Side-chain swaps in an antibody Fv against ZapA

Target, cell division protein ZapA from Cyclobacteriaceae: MDVFEILAELERREEQIEIKLKKILEANLNPFPGERIQKAKLLLKLIYEFKKHIQADEFIQAGMKLRDLEIEGLMILVEKSPSLK

Starting Fv, with heavy chain (HC) and light chain (LC) each numbered sequentially: VH: EVQLLESGGGLVQPGGSLRLSCAASGFTVSEYAMSWVRQAPGKGLEWVSSIGRVSFLIYYADSVKGRFTISRDNSKNTLYLQMNSLRAEDTAVYYCARASEPKGSRTSPLGVWGQGTTVTVSS VL: QAVLTQPASLSASPGASASLTCTLRSGINVRYNYIYWYQQKPGSPPQYLLRYRSDSDKQQGSGVPSRFSGSKDASANAGILLISGLQSEDEADYYCMIILDYEGVFGGGTKLTVL

In silico complex, binder last:
């Protein structure tokens, strides 16, 4: 995947995470689902940091954030990840 | 059909407070990212604050951070901007704006605008 | 240093084309950013015109004529709004905007005069 394809996929995943967060918060679950909310916030933060690095042409740092996302379980491309330009 | 109507502007002394309201009709305010954008007399547009579809996603311009608070009341379908510690440089027309679409709201343009409410901060 | 820089004014004749530029500060790459464009006429709120990231990733605002289009000049680190077939009604202020990490940033605006 090139950088524009990675950005498009991460933007799609951001939307999905936001939709799930909105549903979780509106459900008023008991006990409060703090772990799920914190995980979602972490994923959103990592996506934000990836995009910030891309916007600054910091591709090594962006690649590190993509790996952090994979460690947290958000996978967009396996085994054939393109070099970030 | 889709409309935004701002109110609550007025004349206030430096250090004072005002709360702006933006009444929404034709859509549910909680399903869209919402923003405040201001324009000082004879000047350009300045983004002030946004609130996401998920209410803890709140952002402020550095110039207003710590003084202004964006919020919304879903039961009244209304967006608010609480402005404290007002300064002369806060004098502007304040616009309420909605993201064009609920989907992709993080990159969505400001597609729906109100007519604005005027805030004047003067001693 | 301003994040977005626009020329203060531009004049062009009816029927001609106008090319409005929006230059990003060093350290922000125009290539990866959507550049949003808004039109504002006196006494009215702004209206969304279009956004452009690439030829495969762009959007025209609802009801905006196709004579308005976006592009980029990568060597100048600038977004471009092209208005072809200029009409007197195109006389307005034009603002570019980017979204940096969910925070909006507007340019200073360009006053377009159609003479």
């Amino acid at each position: 995947m090139d950088v524009f394809e990675i950005l498009a996929e991460l933007e799609r995943r951001e939307e999905q995470i936001e939709i799930k967060l909105k549903k979780i918060l509106e459900a008023n679950l008991n006990p409060f689902p703090g772990e799920r909310i914190q995980k979602a916030k972490l994923l959103l933060k990592l996506i934000y940091e990836f995009k910030k690095h891309i916007q600054a042409d910091e591709f090594i740092q962006a690649g590190m954030k993509l790996r952090d996302l994979e460690i947290e379980g958000l996978m967009i491309l396996v085994e054939k990840s393109p070099s970030l330009k | 059909e889709v409309q935004l109507l701002e109110s609550g502007g007025g004349l206030v002394q430096p250090g004072g407070s005002l709360r702006l309201s933006c009444a929404a009709s034709g859509f549910t305010v909680s399903e869209y990212a919402m923003s405040w954008v201001r324009q000082a007399p004879g000047k350009g547009l300045e983004w002030v604050s946004s609130i996401g579809r998920v209410s803890f996603l709140i952002y402020y311009a550095d110039s207003v951070k710590g003084r202004f608070t964006i919020s919304r009341d879903n039961s009244k379908n209304t967006l608010y901007l609480q402005m404290n510690s007002l300064r002369a440089e806060d004098t502007a027309v304040y616009y309420c704006a909605r993201a064009s679409e609920p989907k992709g709201s993080r990159t969505s343009p400001l597609g729906v605008w109100g007519q604005g409410t005027t805030v004047t901060v003067s001693s | 240093q301003a994040v977005l820089t626009q020329p203060a004014s531009l004049s062009a004749s009816p029927g001609a084309s106008a090319s409005l530029t929006c230059t990003l500060r060093s350290g922000i790459n125009v290539r990866y950013n959507y550049i949003y464009w808004y039109q504002q006429k006196p006494g009215s709120p702004p209206q969304y015109l279009l956004r452009y990231r690439s030829d495969s990733d762009k959007q025209q605002g609802s009801g905006v004529p196709s004579r308005f289009s976006g592009s980029k000049d990568a060597s100048a680190n600038a977004g471009i709004l092209l208005i072809s077939g200029l009409q007197s009604e195109d006389e307005a202020d034009y603002y570019c905007m980017i979204i940096l990490d969910y925070e909006g940033v507007f340019g200073g605006g360009t006053k377009l005069t159609v003479l």

All structures and effects on binding were predicted by computation, and none was measured.

1. Phenylalanine in place of HC Val54 was disfavored by the calculation, so the starting design remained the parent. In CDR-H2, the valine had rested against target Glu18, Leu21 and Lys22. The variant could not be placed reliably, but the ring may have been too large for that space.

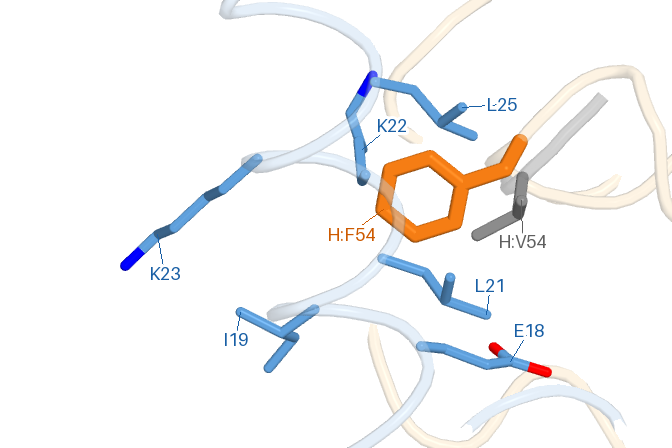
Phenylalanine (orange) in place of HC Val54 (gray), overlaid on the parent's pose near target Glu18, Leu21 and Lys22 (blue). Throughout, dashed lines are the polar contacts of just the one model drawn; the discussion ignores those that don't recur across predictions.

2. Tyrosine in place of LC Ile28 left the modelled interface about level. This CDR-L1 position went from grazing target Gln55 to lying against it, but the closer contact brought no evident benefit and the swap was not kept.

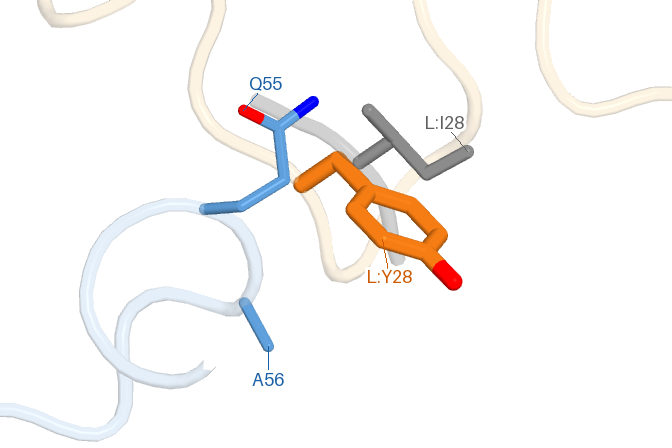
Tyrosine in place of LC Ile28, with target Gln55 and Ala56.

3. With aspartate in place of HC Arg53, the modelled interface deteriorated. The CDR-H2 arginine had formed a salt bridge with target Glu15. No dependable pose emerged, though an acid facing that glutamate would be expected to turn attraction into repulsion. The arginine stayed.

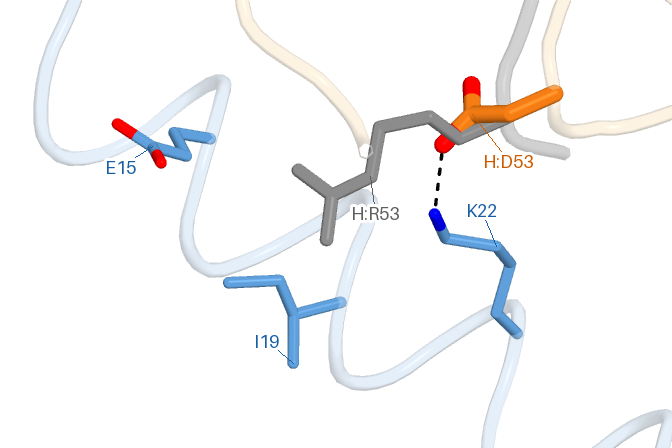
Aspartate in place of HC Arg53, with target Glu15, Ile19 and Lys22.

4. Valine in place of HC Arg106, serine in place of LC Asn33 and tyrosine in place of LC Arg53 were together strongly disfavored. In the parent, HC Arg106 lay against target Glu14, LC Asn33 hydrogen-bonded to target Gln55, and LC Arg53 met target Phe4 and Glu11. The discarded variant had no trustworthy pose, and this step alone could not divide the blame.

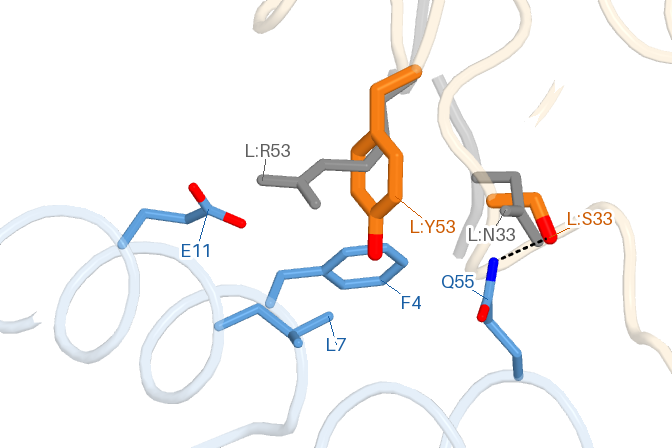
Tyrosine in place of LC Arg53 and serine in place of LC Asn33, with target Phe4, Leu7, Glu11 and Gln55.

5. Tyrosine in place of LC Arg53, on its own, made the modelled interface deteriorate sharply and was dropped. This CDR-L2 arginine had combined packing against target Phe4 with a salt bridge to target Glu11. The variant's placement was uncertain, but a neutral ring cannot supply that charge pairing. This swap could have sufficed for the loss in step 4.

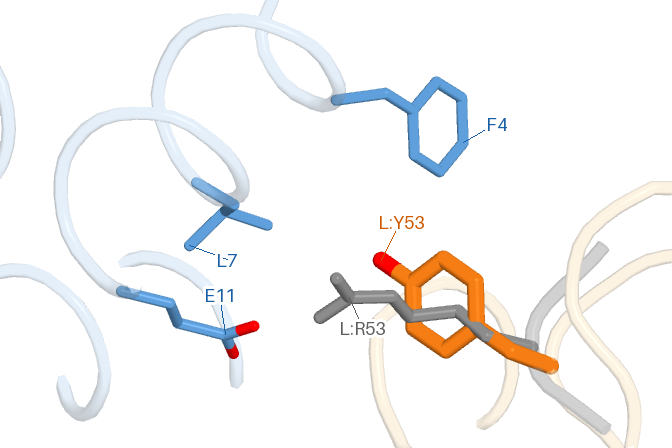
Tyrosine in place of LC Arg53, with target Phe4, Leu7 and Glu11.

6. Tryptophan in place of LC Ile99 made no appreciable difference to the calculation. Both residues only brushed target Gln55 from CDR-L3, so the added bulk apparently found nothing to engage. The parent was retained.

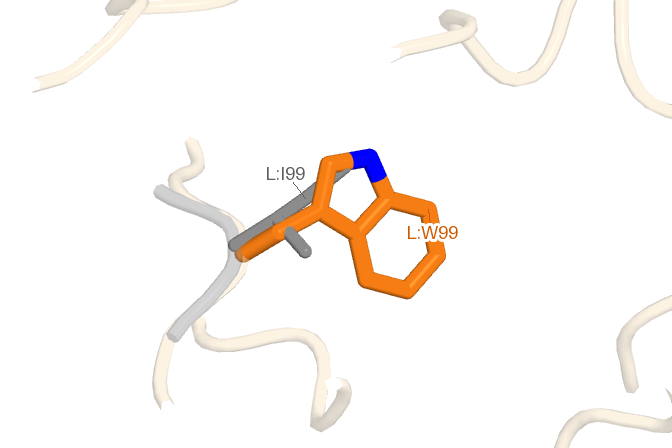
Tryptophan in place of LC Ile99, with no target residue near enough to draw.

7. Serine in place of HC Phe56, glycine in place of HC Pro102 and lysine in place of LC Arg53 were heavily disfavored as a set and left behind. The CDR-H2 phenylalanine had covered target Leu21, Leu25 and Lys41, while the proline hardly reached target Glu15. Serine may have uncovered that largely hydrophobic patch, and lysine may have kept arginine's charge without its reach. No reliable pose was available to check either idea.

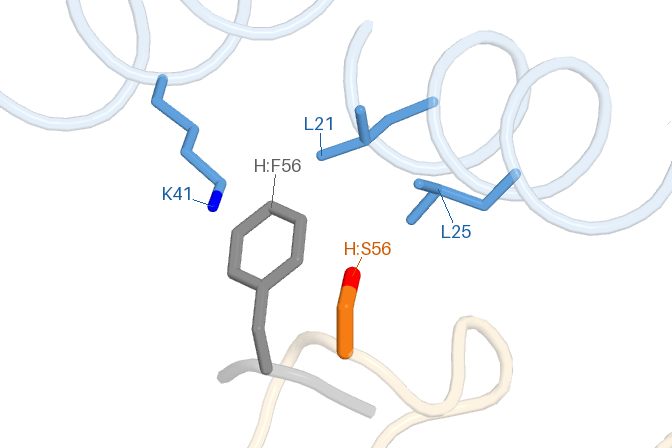
Serine in place of HC Phe56, with target Leu21, Leu25 and Lys41.

8. Serine in place of HC Arg106 was strongly favored by the calculation, and this variant became the parent. Where the CDR-H3 arginine had simply leaned on target Glu14, serine hydrogen-bonded to it through both backbone and side chain, and also bonded to target Lys51. A small hydroxyl probably suited this acid and base better than a long cation did. Nearby, HC Ser105 gained a backbone hydrogen bond to target Glu18, and HC Arg53 settled against target Ile19 and Lys22. Target Glu15 lost its salt bridge with HC Arg53 and its backbone hydrogen bond with HC Gly104.

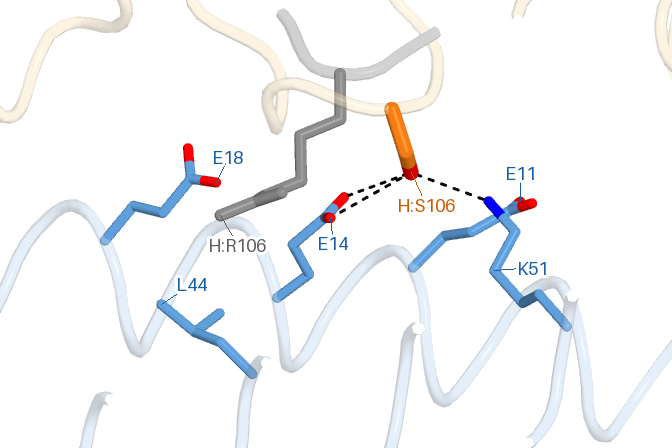
Serine in place of HC Arg106, with target Glu11, Glu14, Glu18 and Lys51.

9. With proline in place of HC Gly104, the modelled interface neither improved nor deteriorated, and the parent stood. Proline pressed against target Glu14, Glu15 and Glu18, which glycine had only skimmed, and backbone hydrogen bonds appeared from HC Ser30 to target Lys22 and LC Ile99 to target Gln55. These gains may have been offset by losing the HC Arg53 packing and HC Ser105 bond acquired in step 8.

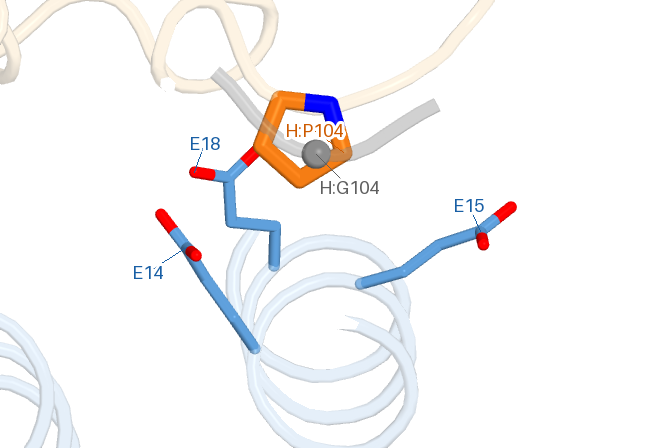
Proline in place of HC Gly104, with target Glu14, Glu15 and Glu18.

10. Methionine in place of HC Phe56, arginine in place of HC Pro102 and leucine in place of HC Thr107 caused a large deterioration and were not kept. Methionine still reached target Leu25 and Lys41 but no longer Leu21. Arginine remained marginal at target Glu15, and leucine preserved the contact with target Glu11. HC Ser106 lost a hydrogen bond to target Glu14 and HC Arg53 left target Ile19 and Lys22, although HC Ser30 gained a backbone bond to that lysine. No single swap was isolated as the cause.

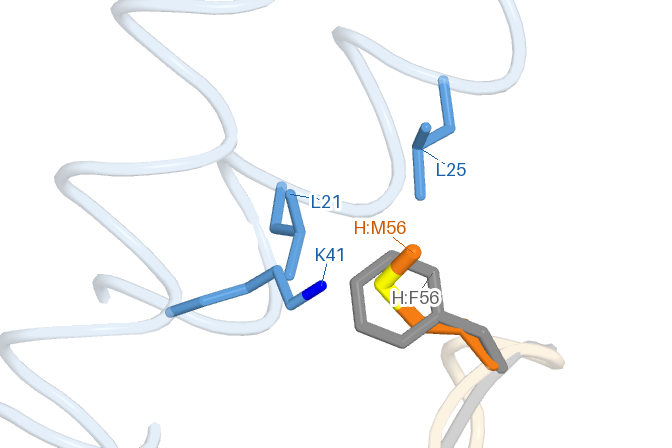
Methionine in place of HC Phe56, with target Leu21, Leu25 and Lys41.

11. Glycine in place of HC Pro102 was neutral in the calculation and was not adopted at this step. Either residue sat at the fringe of target Glu15. This suggested that the loss in step 7 came from the swaps at HC Phe56, LC Arg53 or both.

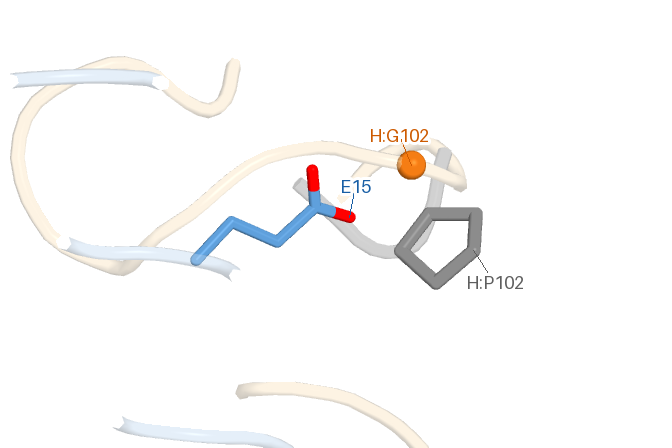
Glycine in place of HC Pro102, with target Glu15.

12. Threonine in place of LC Ser54 improved the modelled interface and was carried forward. The CDR-L2 serine had scarcely reached target Phe4, whereas threonine sat against it. The extra methyl group likely filled a small gap beside the aromatic ring.

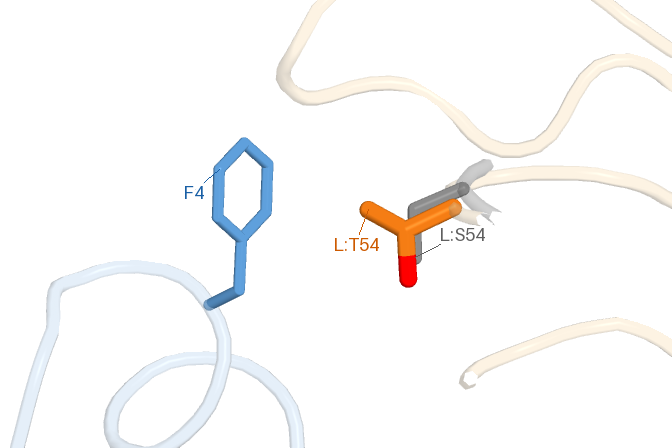
Threonine in place of LC Ser54, with target Phe4.

13. Aspartate in place of HC Arg53, histidine in place of HC Thr107 and leucine in place of LC Arg53 were strongly disfavored, leaving the parent unchanged. The HC arginine had been paired with target Glu18 and the LC arginine with target Glu11, which the threonine also touched. The variant's pose was unresolved, but removing positive charge opposite this acidic helix was a plausible cause, consistent with steps 3 and 5.

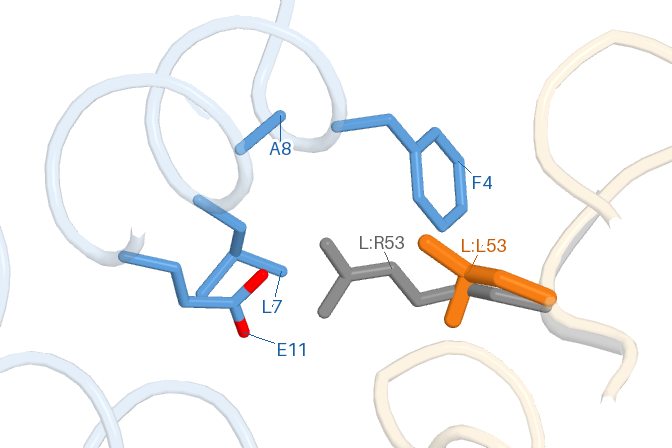
Leucine in place of LC Arg53, overlaid on the parent's pose, with target Phe4, Leu7, Ala8 and Glu11.

14. With valine in place of HC Thr107, the modelled interface deteriorated greatly, so threonine stayed. Threonine had rested on target Glu11, while valine held no consistent contact. HC Ser105 lost its hydrogen bonds to target Glu18, and HC Arg53 left target Ile19. New contacts, including a salt bridge from HC Arg53 to target Glu15, did not compensate. Since valine has nearly the same shape, the hydroxyl probably helped seat CDR-H3 on this polar surface.

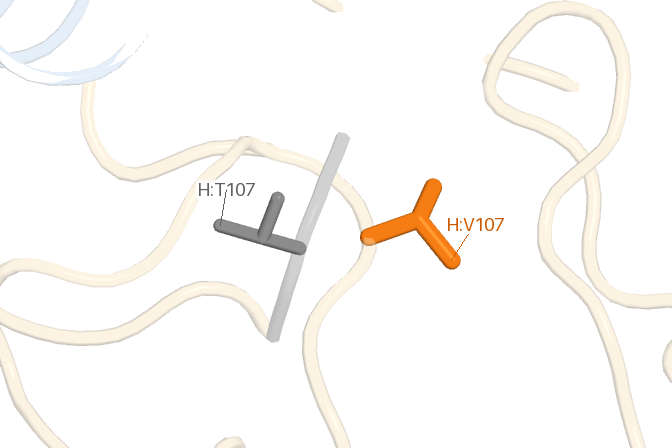
Valine in place of HC Thr107, with the parent overlaid on the new pose and no target residue near enough to draw.

15. Tyrosine in place of HC Ser106 was disfavored by a wide margin and set aside. It still hydrogen-bonded to target Lys51 but merely leaned on target Glu14, and HC Ser105 lost its backbone bond to target Glu18. Hydrogen bonds gained from LC Tyr32 to target Asp57 and LC Tyr102 to target Glu14 did not make up for this. The position seemed to need its hydroxyl close to the backbone.

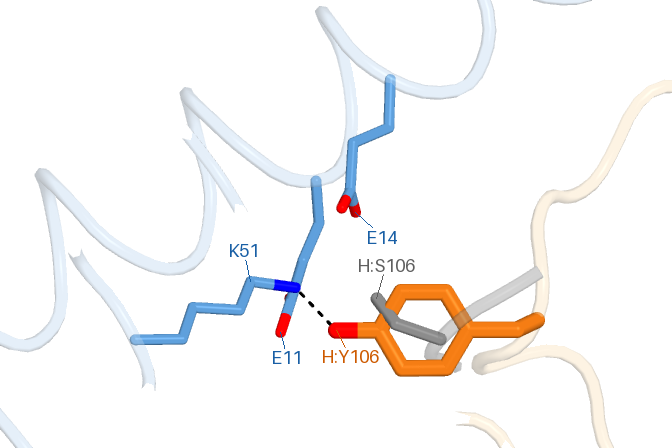
Tyrosine in place of HC Ser106, with target Glu11, Glu14 and Lys51.

16. Lysine in place of HC Arg53, alanine in place of HC Val54 and arginine in place of LC Tyr34 brought a steep deterioration, and none was kept. Lysine made a backbone hydrogen bond to target Glu18 but lacked the salt bridge to it and the contact with target Ile19. Alanine held target Leu21 and Lys22 but not Glu18. HC Phe56 shifted from target Lys41 toward Phe32 and Ile37, and HC Ser105 lost its bonds to target Glu18. LC Arg34 did form a salt bridge with target Glu11, though its separate worth remained unknown.

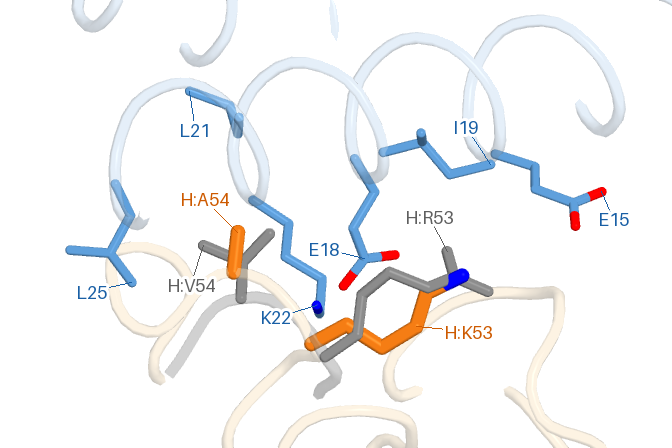
Lysine in place of HC Arg53 and alanine in place of HC Val54, with target Glu18, Ile19, Leu21 and Lys22.

17. Glycine in place of HC Pro102, glutamate in place of HC Lys103 and serine in place of HC Gly104 were jointly favored by the calculation and retained. Glycine stayed peripheral, glutamate made a backbone hydrogen bond to target Glu15, and serine hydrogen-bonded to target Glu14 while fitting against Glu14 and Glu15. The old residues had only grazed this surface. HC Arg53 regained its salt bridge with target Glu15, and LC Tyr32 and LC Tyr102 bonded to target Asp57 and Glu14, respectively. HC Ser106 lost its backbone bond to target Glu14, and LC Asn29 its bond to target Asp57. The glycine alone had been neutral, so the gain probably involved the other swaps or the combination.

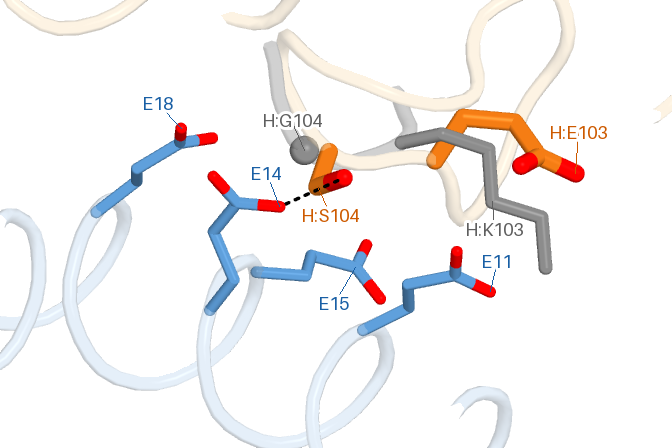
Serine in place of HC Gly104 and glutamate in place of HC Lys103, with target Glu11, Glu14, Glu15 and Glu18.

The best design combined steps 8, 12 and 17 and was strongly favored over the start by the calculation: VH: EVQLLESGGGLVQPGGSLRLSCAASGFTVSEYAMSWVRQAPGKGLEWVSSIGRVSFLIYYADSVKGRFTISRDNSKNTLYLQMNSLRAEDTAVYYCARASEGESSSTSPLGVWGQGTTVTVSS VL: QAVLTQPASLSASPGASASLTCTLRSGINVRYNYIYWYQQKPGSPPQYLLRYRTDSDKQQGSGVPSRFSGSKDASANAGILLISGLQSEDEADYYCMIILDYEGVFGGGTKLTVL

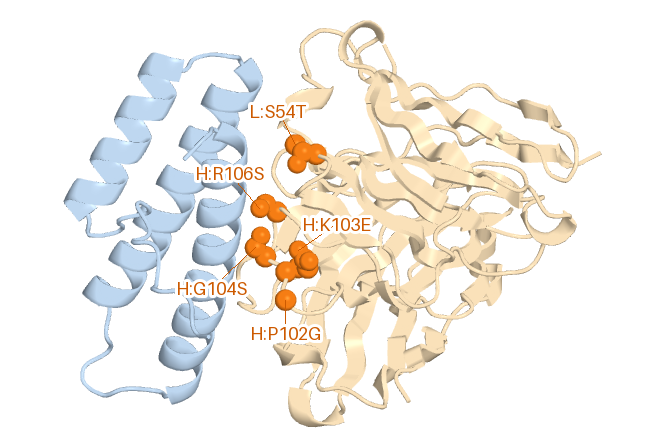
The final complex, with the target pale blue, the binder pale orange and side chains that differ from the start as orange spheres.

Against this target, the predictions favored small hydroxyl-bearing residues in CDR-H3, facing the acidic stripe of target Glu11, Glu14, Glu15 and Glu18. The evidence was clearest for HC Ser106 and HC Thr107, with HC Ser104 and HC Ser105 adding modelled hydrogen bonds. They also favored arginine at both HC 53 and LC 53, forming salt bridges at either end of that stripe.

On the flanks, the predictions favored closely fitted nonpolar contact: HC Val54 and HC Phe56 over the patch around target Leu21 and Leu25, and LC Thr54 against target Phe4. LC Tyr32, against target Phe4, Leu7, Ile54 and Phe59, and LC Asp101 and LC Tyr102, against target Tyr48, also carried the modelled interface but were never varied. The swaps to avoid were those that removed either arginine's charge, put bulk at HC 54 or HC 106, or took the hydroxyl from HC 107. Lysine for either arginine and smaller residues at HC 56 fared poorly too, though only tested in combinations, and larger rings at the peripheral LC 28 and LC 99 offered no predicted gain in binding.